Interviewer: The target is a D,D-heptose 1,7-bisphosphate phosphatase from Legionellales, possibly just one domain: MTQLILLDRDGIINQDSLHYIKCVDEFILIPDSVEAIARLSKAGYAIGVATNQSGVSRGLYTEDELAAIHLKMILAVQSAGGKIDAIEYCIHLPSEHCCCRKPNPGMLLALAKRFNCSLENVPFIGDRVSDIEAAYAAGASPVMVLSSMTDLIGLNAYPEVPVYNSLAEYVDQFLSQS

The starting design is a 78-residue minibinder: QESRARRLAEAVDLALEYAGRAASGRRNWRTMAELLTEALEEAERLRRETDDPEDRERLERAIRALREFLDRLERERQ

A model of the two together, with the target as the first chain:
């Protein structure tokens, strides 16, 4: 049985930005998160990433630029001893009402299909309320990591969702229970 | 436990999957080539250090895929 953990990208793996992350130079990995992913990989977990990237449809960067960003992410995590196993991204604007953009579950469901497993008891770690909502819609277990982008007021609607200050803090607790 | 060889080979497979999805963008060519060249050098180094036959074969496949992709990027350069 595949052990799977799902991650948001921005605010979890890399530093987030109010102004979109448009190229490799703007994509700054969080060192403690990269190390945490390596610990999960070493423990036998497959890692899937689900990320909203509407900046592409806004014309702020291209899918070519996004591919280069994801190459940097994949290779940096590998160099640290971890592995990203799959990435799903959605380029749609909220106004397009697609099935994939979080809070809709489409990217998480695509990852479930790729790993051929149920999302029951699979954590999805994100920093936005829309990540919680996507997790519930997909049947996954939401986990909140606080960032400068977290809507703290909106989070009050979800008091049952565990909250951590970093991916590394979550992984410390998660692996101690295993 | 995954070996270093298997992890690198699988990271290369995923990296090339995403590199292959991109439309050929002149702006991104050098960045992609630099990242993939670093991966190729690491795969070649690790192959020299690897005794397990299955891991050696994984690394050989990754090396071939990287070389093919880098050759294609060079041919498409404008």
């Amino acid at each position: 049985m595949t052990q799977l953990i799902l991650l948001d990208r921005d605010g979890i793996i890399n530093q987030d930005s109010l102004h979109y992350i448009k190229c490799v130079d703007e994509f700054i990995l969080i060192p403690d998160s990269v190390e945490a992913i390596a610990r999960l990989s070493k423990a036998g977990y497959a890692i899937g990433v689900a990320t909203n990237q509407s900046g592409v449809s806004r014309g702020l960067y291209t899918e070519d630029e996004l591919a280069a960003i994801h190459l940097k992410m994949i290779l940096a995590v590998q160099s640290a001893g971890g592995k990203i196993d799959a990435i799903e991204y959605c380029i749609h604007l909220p106004s397009e009402h697609c099935c994939c953009r979080k809070p809709n579950p489409g990217m998480l469901l695509a990852l479930a299909k790729r790993f051929n497993c149920s999302l029951e008891n699979v954590p999805f770690i994100g920093d936005r309320v829309s990540d919680i909502e996507a997790a519930y819609a997909a049947g996954a277990s939401p986990v909140m990591v606080l960032s400068s982008m977290t809507d703290l007021i909106g989070l009050n609607a979800y008091p049952e969702v565990p909250v951590y200050n970093s991916l590394a803090e979550y992984v410390d607790q998660f692996l101690s229970q295993s | 436990q995954e070996s270093r060889a298997r992890r690198l080979a699988e990271a290369v497979d995923l990296a090339l999957e995403y590199a292959g999805r991109a439309a050929s963008g002149r702006r991104n060519w050098r960045t992609m080539a630099e990242l993939l060249t670093e991966a190729l050098e690491e795969a070649e180094r690790l192959r020299r250090e690897t005794d397990d036959p299955e891991d050696r074969e994984r690394l050989e496949r990754a090396i071939r895929a990287l070389r093919e992709f880098l050759d294609r990027l060079e041919r498409e350069r404008q």

How does it sit?

Designer: Its first two helices lie against the target's Leu71, Ile74, Leu75 and Gln78, with the first also reaching target Ile87. The loop between them meets target Asp64 and Glu65. All structures and binding changes here are computed, and none is confirmed by measurement.

Interviewer: Binder Arg7 packs against target Gly81, Gly82 and Lys83, hydrogen-bonding to the Gly81 backbone. Rate Arg7Thr: helps, hurts or neutral?

Designer: Neutral, by prediction. Threonine only grazes target Gln78 and Gly82, so arginine's contacts seem dispensable. The start remains the incumbent, our best so far.

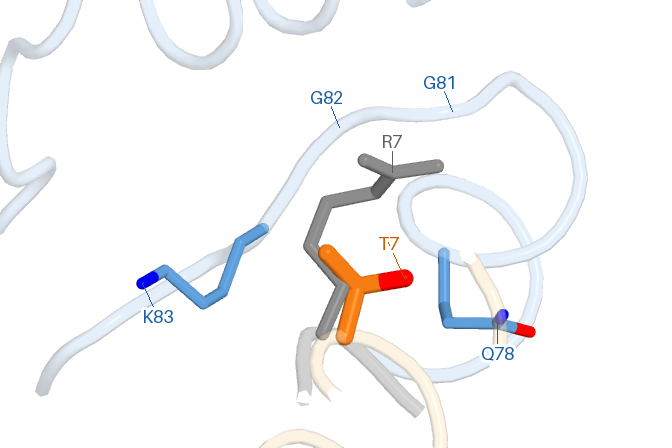
Arg7Thr near target Gln78, Gly81, Gly82 and Lys83, with the old side chain gray, the new one orange and target residues blue. The close-ups each come from a single predicted structure, whose polar contacts are dashed; the text follows the consensus of the predictions, so the two can differ.

Interviewer: Binder Arg27, in the loop, forms a salt bridge with target Glu65. Does Arg27Ser strengthen the hold?

Designer: Yes, predicted binding strengthens, and we keep it. Serine merely brushes target Thr62, Asp64 and Glu65, so the contacts don't explain the gain.

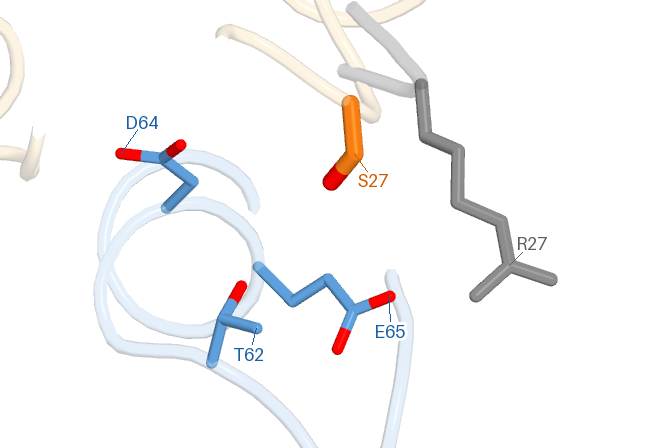
Arg27Ser near target Thr62, Asp64 and Glu65.

Interviewer: On the first helix, binder Tyr18 rests on target Ile87 and hydrogen-bonds to its backbone. With Tyr18Lys as the only difference, would binding stay the same?

Designer: No, it is predicted to fall sharply, and no reliable pose emerges. A positive charge may be unwelcome between the target's hydrophobic residues and its Arg114.

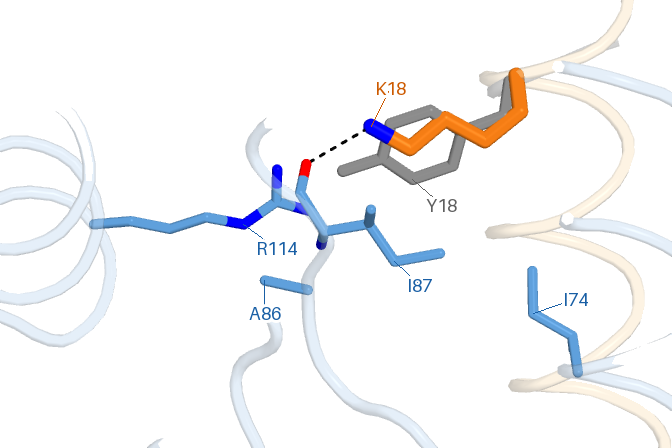
Tyr18Lys with target Ile74, Ala86, Ile87 and Arg114.

Interviewer: Binder Leu8 lies against target Gln78. Is Leu8Val likely to hurt?

Designer: Yes, the prediction is weaker. Valine keeps that contact, and binder Glu42 even gains a hydrogen bond to the same glutamine. Perhaps valine, shorter and less suited to helices, supports the first helix less well.

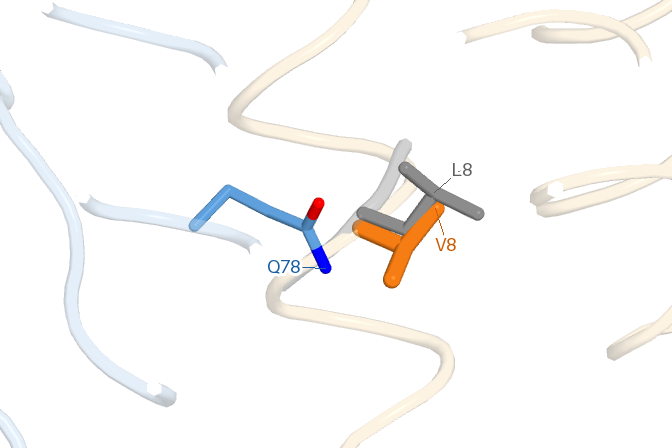
Leu8Val beside target Gln78.

Interviewer: Binder Arg21 sits near a like charge, target Arg114. Is it fair to say Arg21Glu outperforms the incumbent?

Designer: No, it is predicted to underperform badly. Glutamate makes no bridge to that arginine and just skims target Asp64 and Ala67. Binder Glu17 also loses its bridge to target Arg114, so the added acid may unsettle the helix's placement.

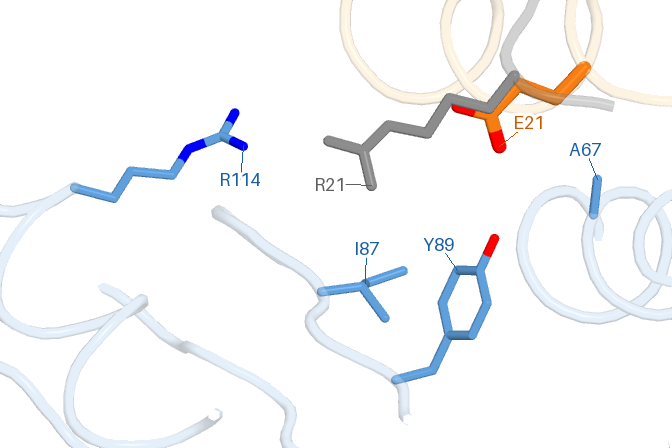
Arg21Glu with target Ala67, Ile87, Tyr89 and Arg114.

Interviewer: Back to binder Tyr18, against target Ile87. How do you rate Tyr18Gln?

Designer: It helps in the prediction and joins the incumbent. Glutamine still packs on target Ile87 and hydrogen-bonds to target His70, while binder Leu14 and Arg21 reach target Ile87 and Tyr89, respectively. The site apparently suits an uncharged hydrogen-bonding side chain, with no need for a ring.

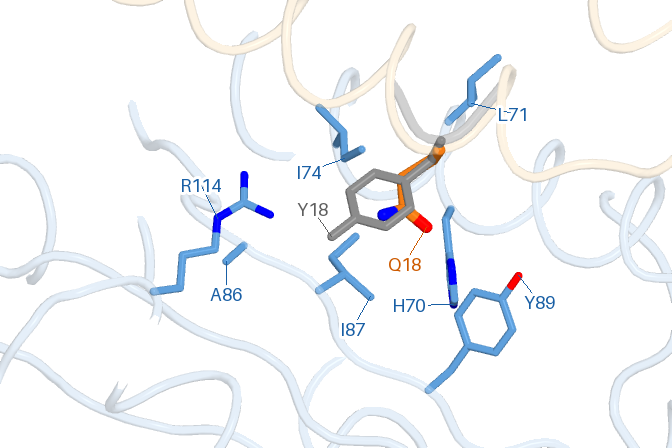
Tyr18Gln with target His70, Ile74, Ile87 and Tyr89.

Interviewer: On the second helix, binder Thr31 touches target Val24. Does Thr31Ser tighten binding?

Designer: No, modelled binding weakens. Serine hardly reaches target Val24 or Ala68, suggesting that threonine's methyl group supplies useful hydrophobic contact.

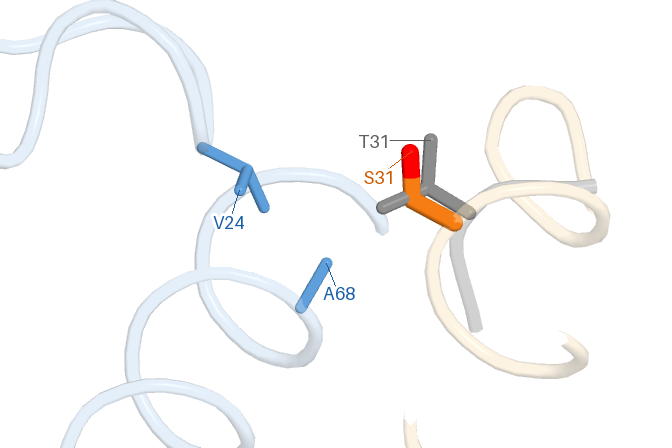
Thr31Ser near target Val24 and Ala68.

Interviewer: Binder Gly25, in the loop, has no consistent target contact. Would Gly25Leu alone leave binding unchanged?

Designer: Yes, it is expected to stay about level, so glycine remains. Leucine only grazes target Asp64, probably burying little surface.

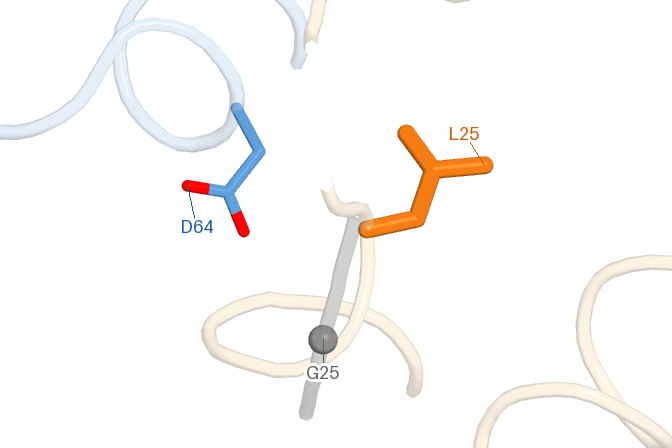
Gly25Leu near target Asp64, with the old binder overlaid on the new pose.

Interviewer: Binder Leu14 nestles among target Ile74 and residues Ile84 through Ile87. Is Leu14Asn likely to do harm?

Designer: Yes, the predicted loss is large, with no trustworthy pose. Asparagine is similar in size but polar, and burying its amide against those isoleucines is probably costly.

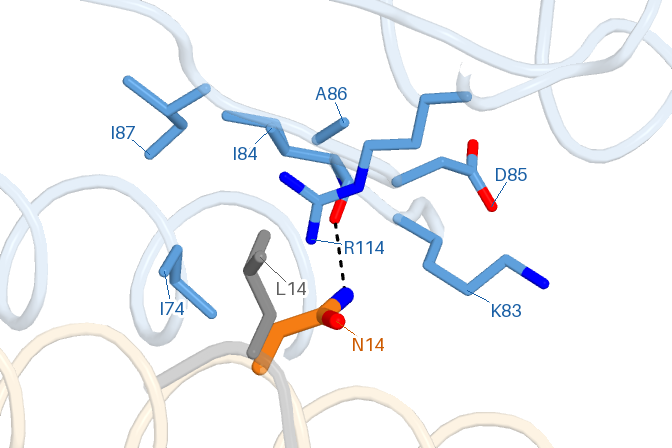
Leu14Asn with target Ile74, Ile84, Ala86 and Ile87.

Interviewer: Binder Glu2, near the chain's start, pairs with target Lys83. Does Glu2Lys outperform the incumbent?

Designer: No, they are computed to be on par. The new lysine lies against target Lys83 despite their like charges. A salt bridge from a presumably mobile chain end may be worth little.

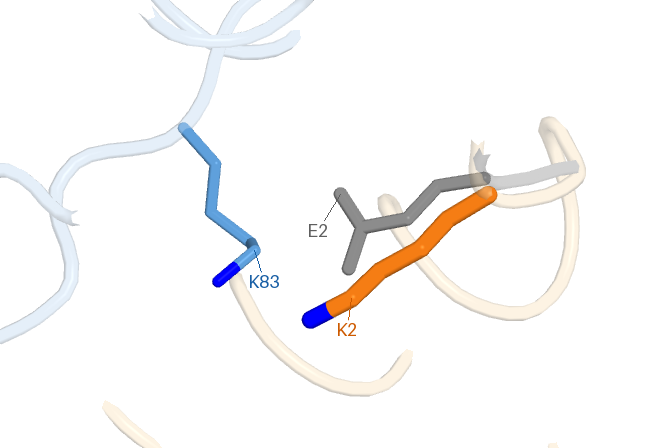
Glu2Lys beside target Lys83.

Interviewer: Binder Ala15, on the first helix, contacts target Leu71 and Ile74. What's your rating for Ala15Gly?

Designer: It hurts predicted binding. Glycine scarcely touches either residue. Removing the methyl likely leaves a gap over this hydrophobic patch and may loosen the helix.

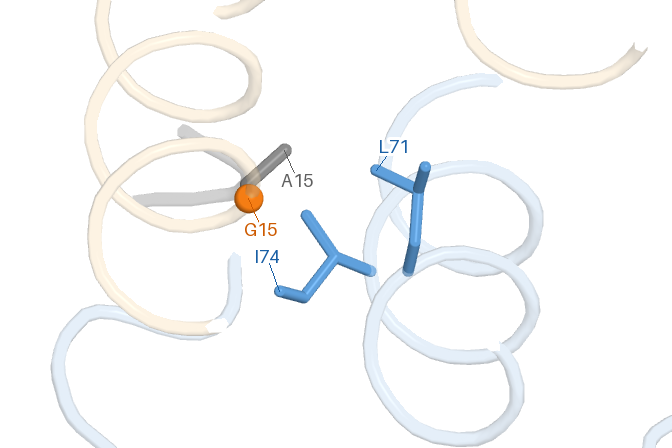
Ala15Gly with target Leu71 and Ile74.

Interviewer: Binder Glu10 bridges to target Lys83 but sits near the similarly charged target Asp85, while binder Gly25 has no steady partner. Does Glu10Asp/Gly25Leu strengthen the hold?

Designer: Yes, in the prediction, and both changes carry forward. Aspartate keeps the bridge, packs on that lysine and no longer crowds target Asp85, which may ease repulsion. Leucine again just brushes target Asp64. It was neutral alone, but aspartate is untested alone, so the gain could require both.

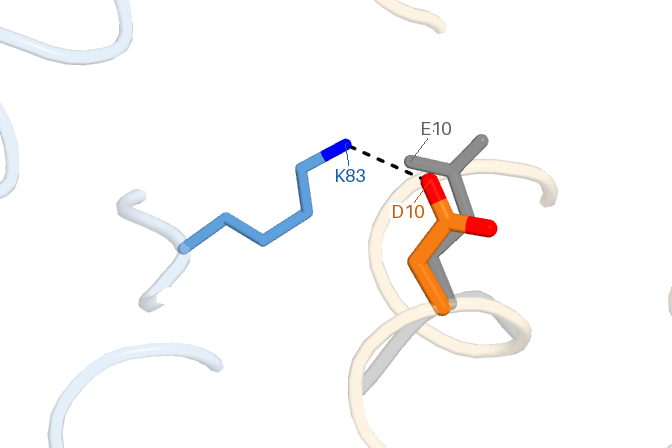
Glu10Asp beside target Lys83.

Interviewer: On the second helix, binder Leu35 packs against target Leu71 and Lys72. Would binding hold steady with Leu35Lys?

Designer: No, it is expected to drop steeply. Lysine touches target Val24 and Leu71, while binder Thr31 loses its contact with that valine. A charge probably fits poorly on this hydrophobic surface, especially near target Lys72.

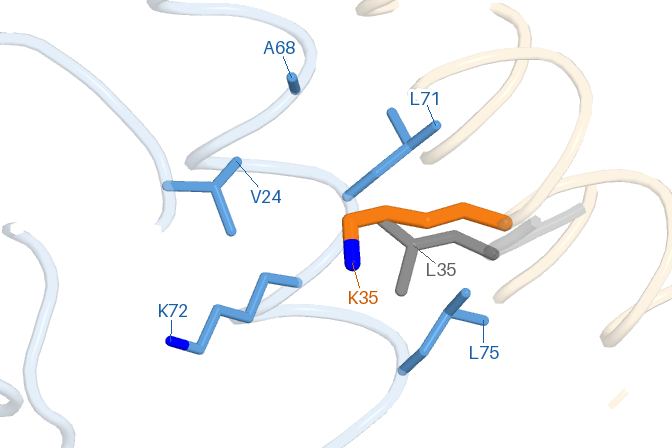
Leu35Lys with target Val24, Leu71, Lys72 and Leu75.

Interviewer: Binder Ala15 now touches only target Leu71. Is Ala15Met likely to hurt?

Designer: No, it should help, by prediction, and it enters the incumbent. Methionine spans target Leu71, Ile74 and Leu75. Given glycine's result, the inference is that this position rewards filling the hydrophobic space.

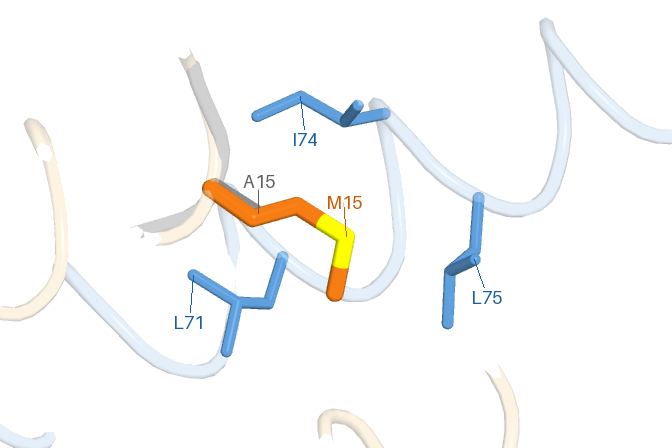
Ala15Met with target Leu71, Ile74 and Leu75.

Interviewer: Binder Arg4, early in the first helix, has no lasting target contact. Would you say Arg4Glu beats the incumbent?

Designer: No, predicted performance is comparable. Glutamate barely reaches target Gln78, so the position is probably too peripheral for charge to matter.

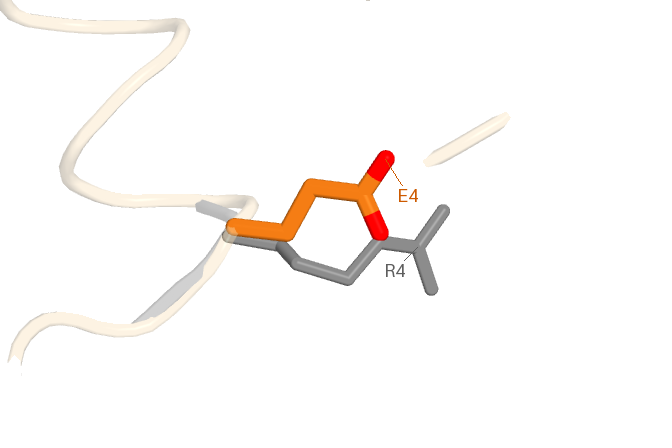
Arg4Glu, with no target residue close enough to draw.

Interviewer: Binder Leu14 currently packs against target Ile74, Ile84, Ala86 and Ile87. Does Leu14Val help, hurt or neither?

Designer: Neither, as modelled, so leucine stays. Valine touches target Ile74, Asp85 and Ile87. Set beside asparagine, this suggests that hydrophobicity matters more here than exact shape.

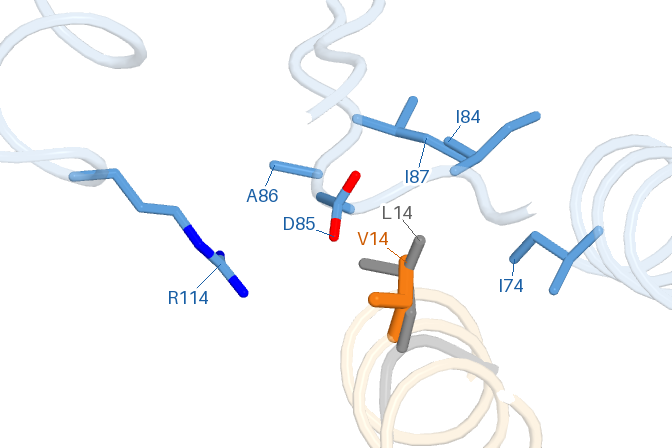
Leu14Val with target Ile74, Ile84, Asp85, Ala86 and Ile87.

Interviewer: Binder Ser27 now hydrogen-bonds to target Thr62 and Asp64. Does the reversal, Ser27Arg, strengthen binding?

Designer: No, predicted binding stays roughly level, and serine remains. Arginine rests on target Thr62 without its original salt bridge. Serine's earlier advantage doesn't recur, so it may depend on the surrounding design.

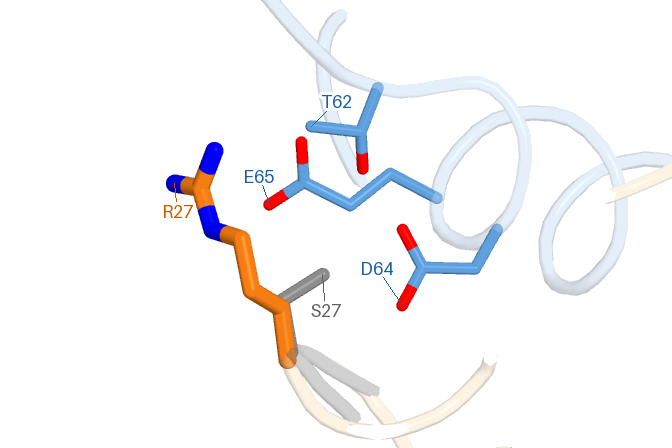
Ser27Arg near target Thr62, Asp64 and Glu65.

Interviewer: Which design is best overall?

Designer: The one carrying Glu10Asp/Ala15Met/Tyr18Gln/Gly25Leu/Arg27Ser, predicted to bind far better than the start, with a confidently modelled interface: QESRARRLADAVDLMLEQAGRAASLRSNWRTMAELLTEALEEAERLRRETDDPEDRERLERAIRALREFLDRLERERQ

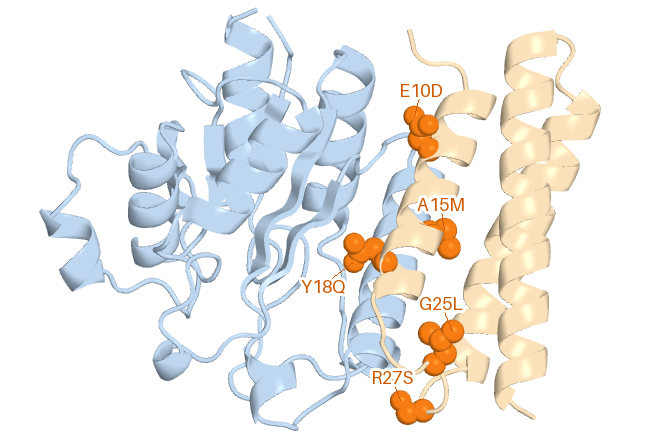
The final complex, with the target pale blue, the binder pale orange and side chains that differ from the start as orange spheres.

Interviewer: What does this target want from a binder?

Designer: The predictions favor hydrophobic cover over target Leu71, Ile74, Leu75 and Ile87. On the binder, that means leucine or valine at 14, methionine at 15 and leucine at 35, supported by Leu8 against target Gln78 and Thr31 against target Val24.

Around that core, they favor binder Gln18 hydrogen-bonding to target His70 and binder Arg21 lying on target Tyr89. The best design also pairs binder Asp10 and Glu17 with target Lys83 and Arg114, respectively, though neither bridge is tested in isolation. Binder positions 2, 4, 7 and 25 tolerate the changes tried, and serine's edge at 27 is uncertain.

They disfavor asparagine at binder position 14, lysine at 18 or 35, glutamate at 21, and trimming the side chains at 8, 15 or 31.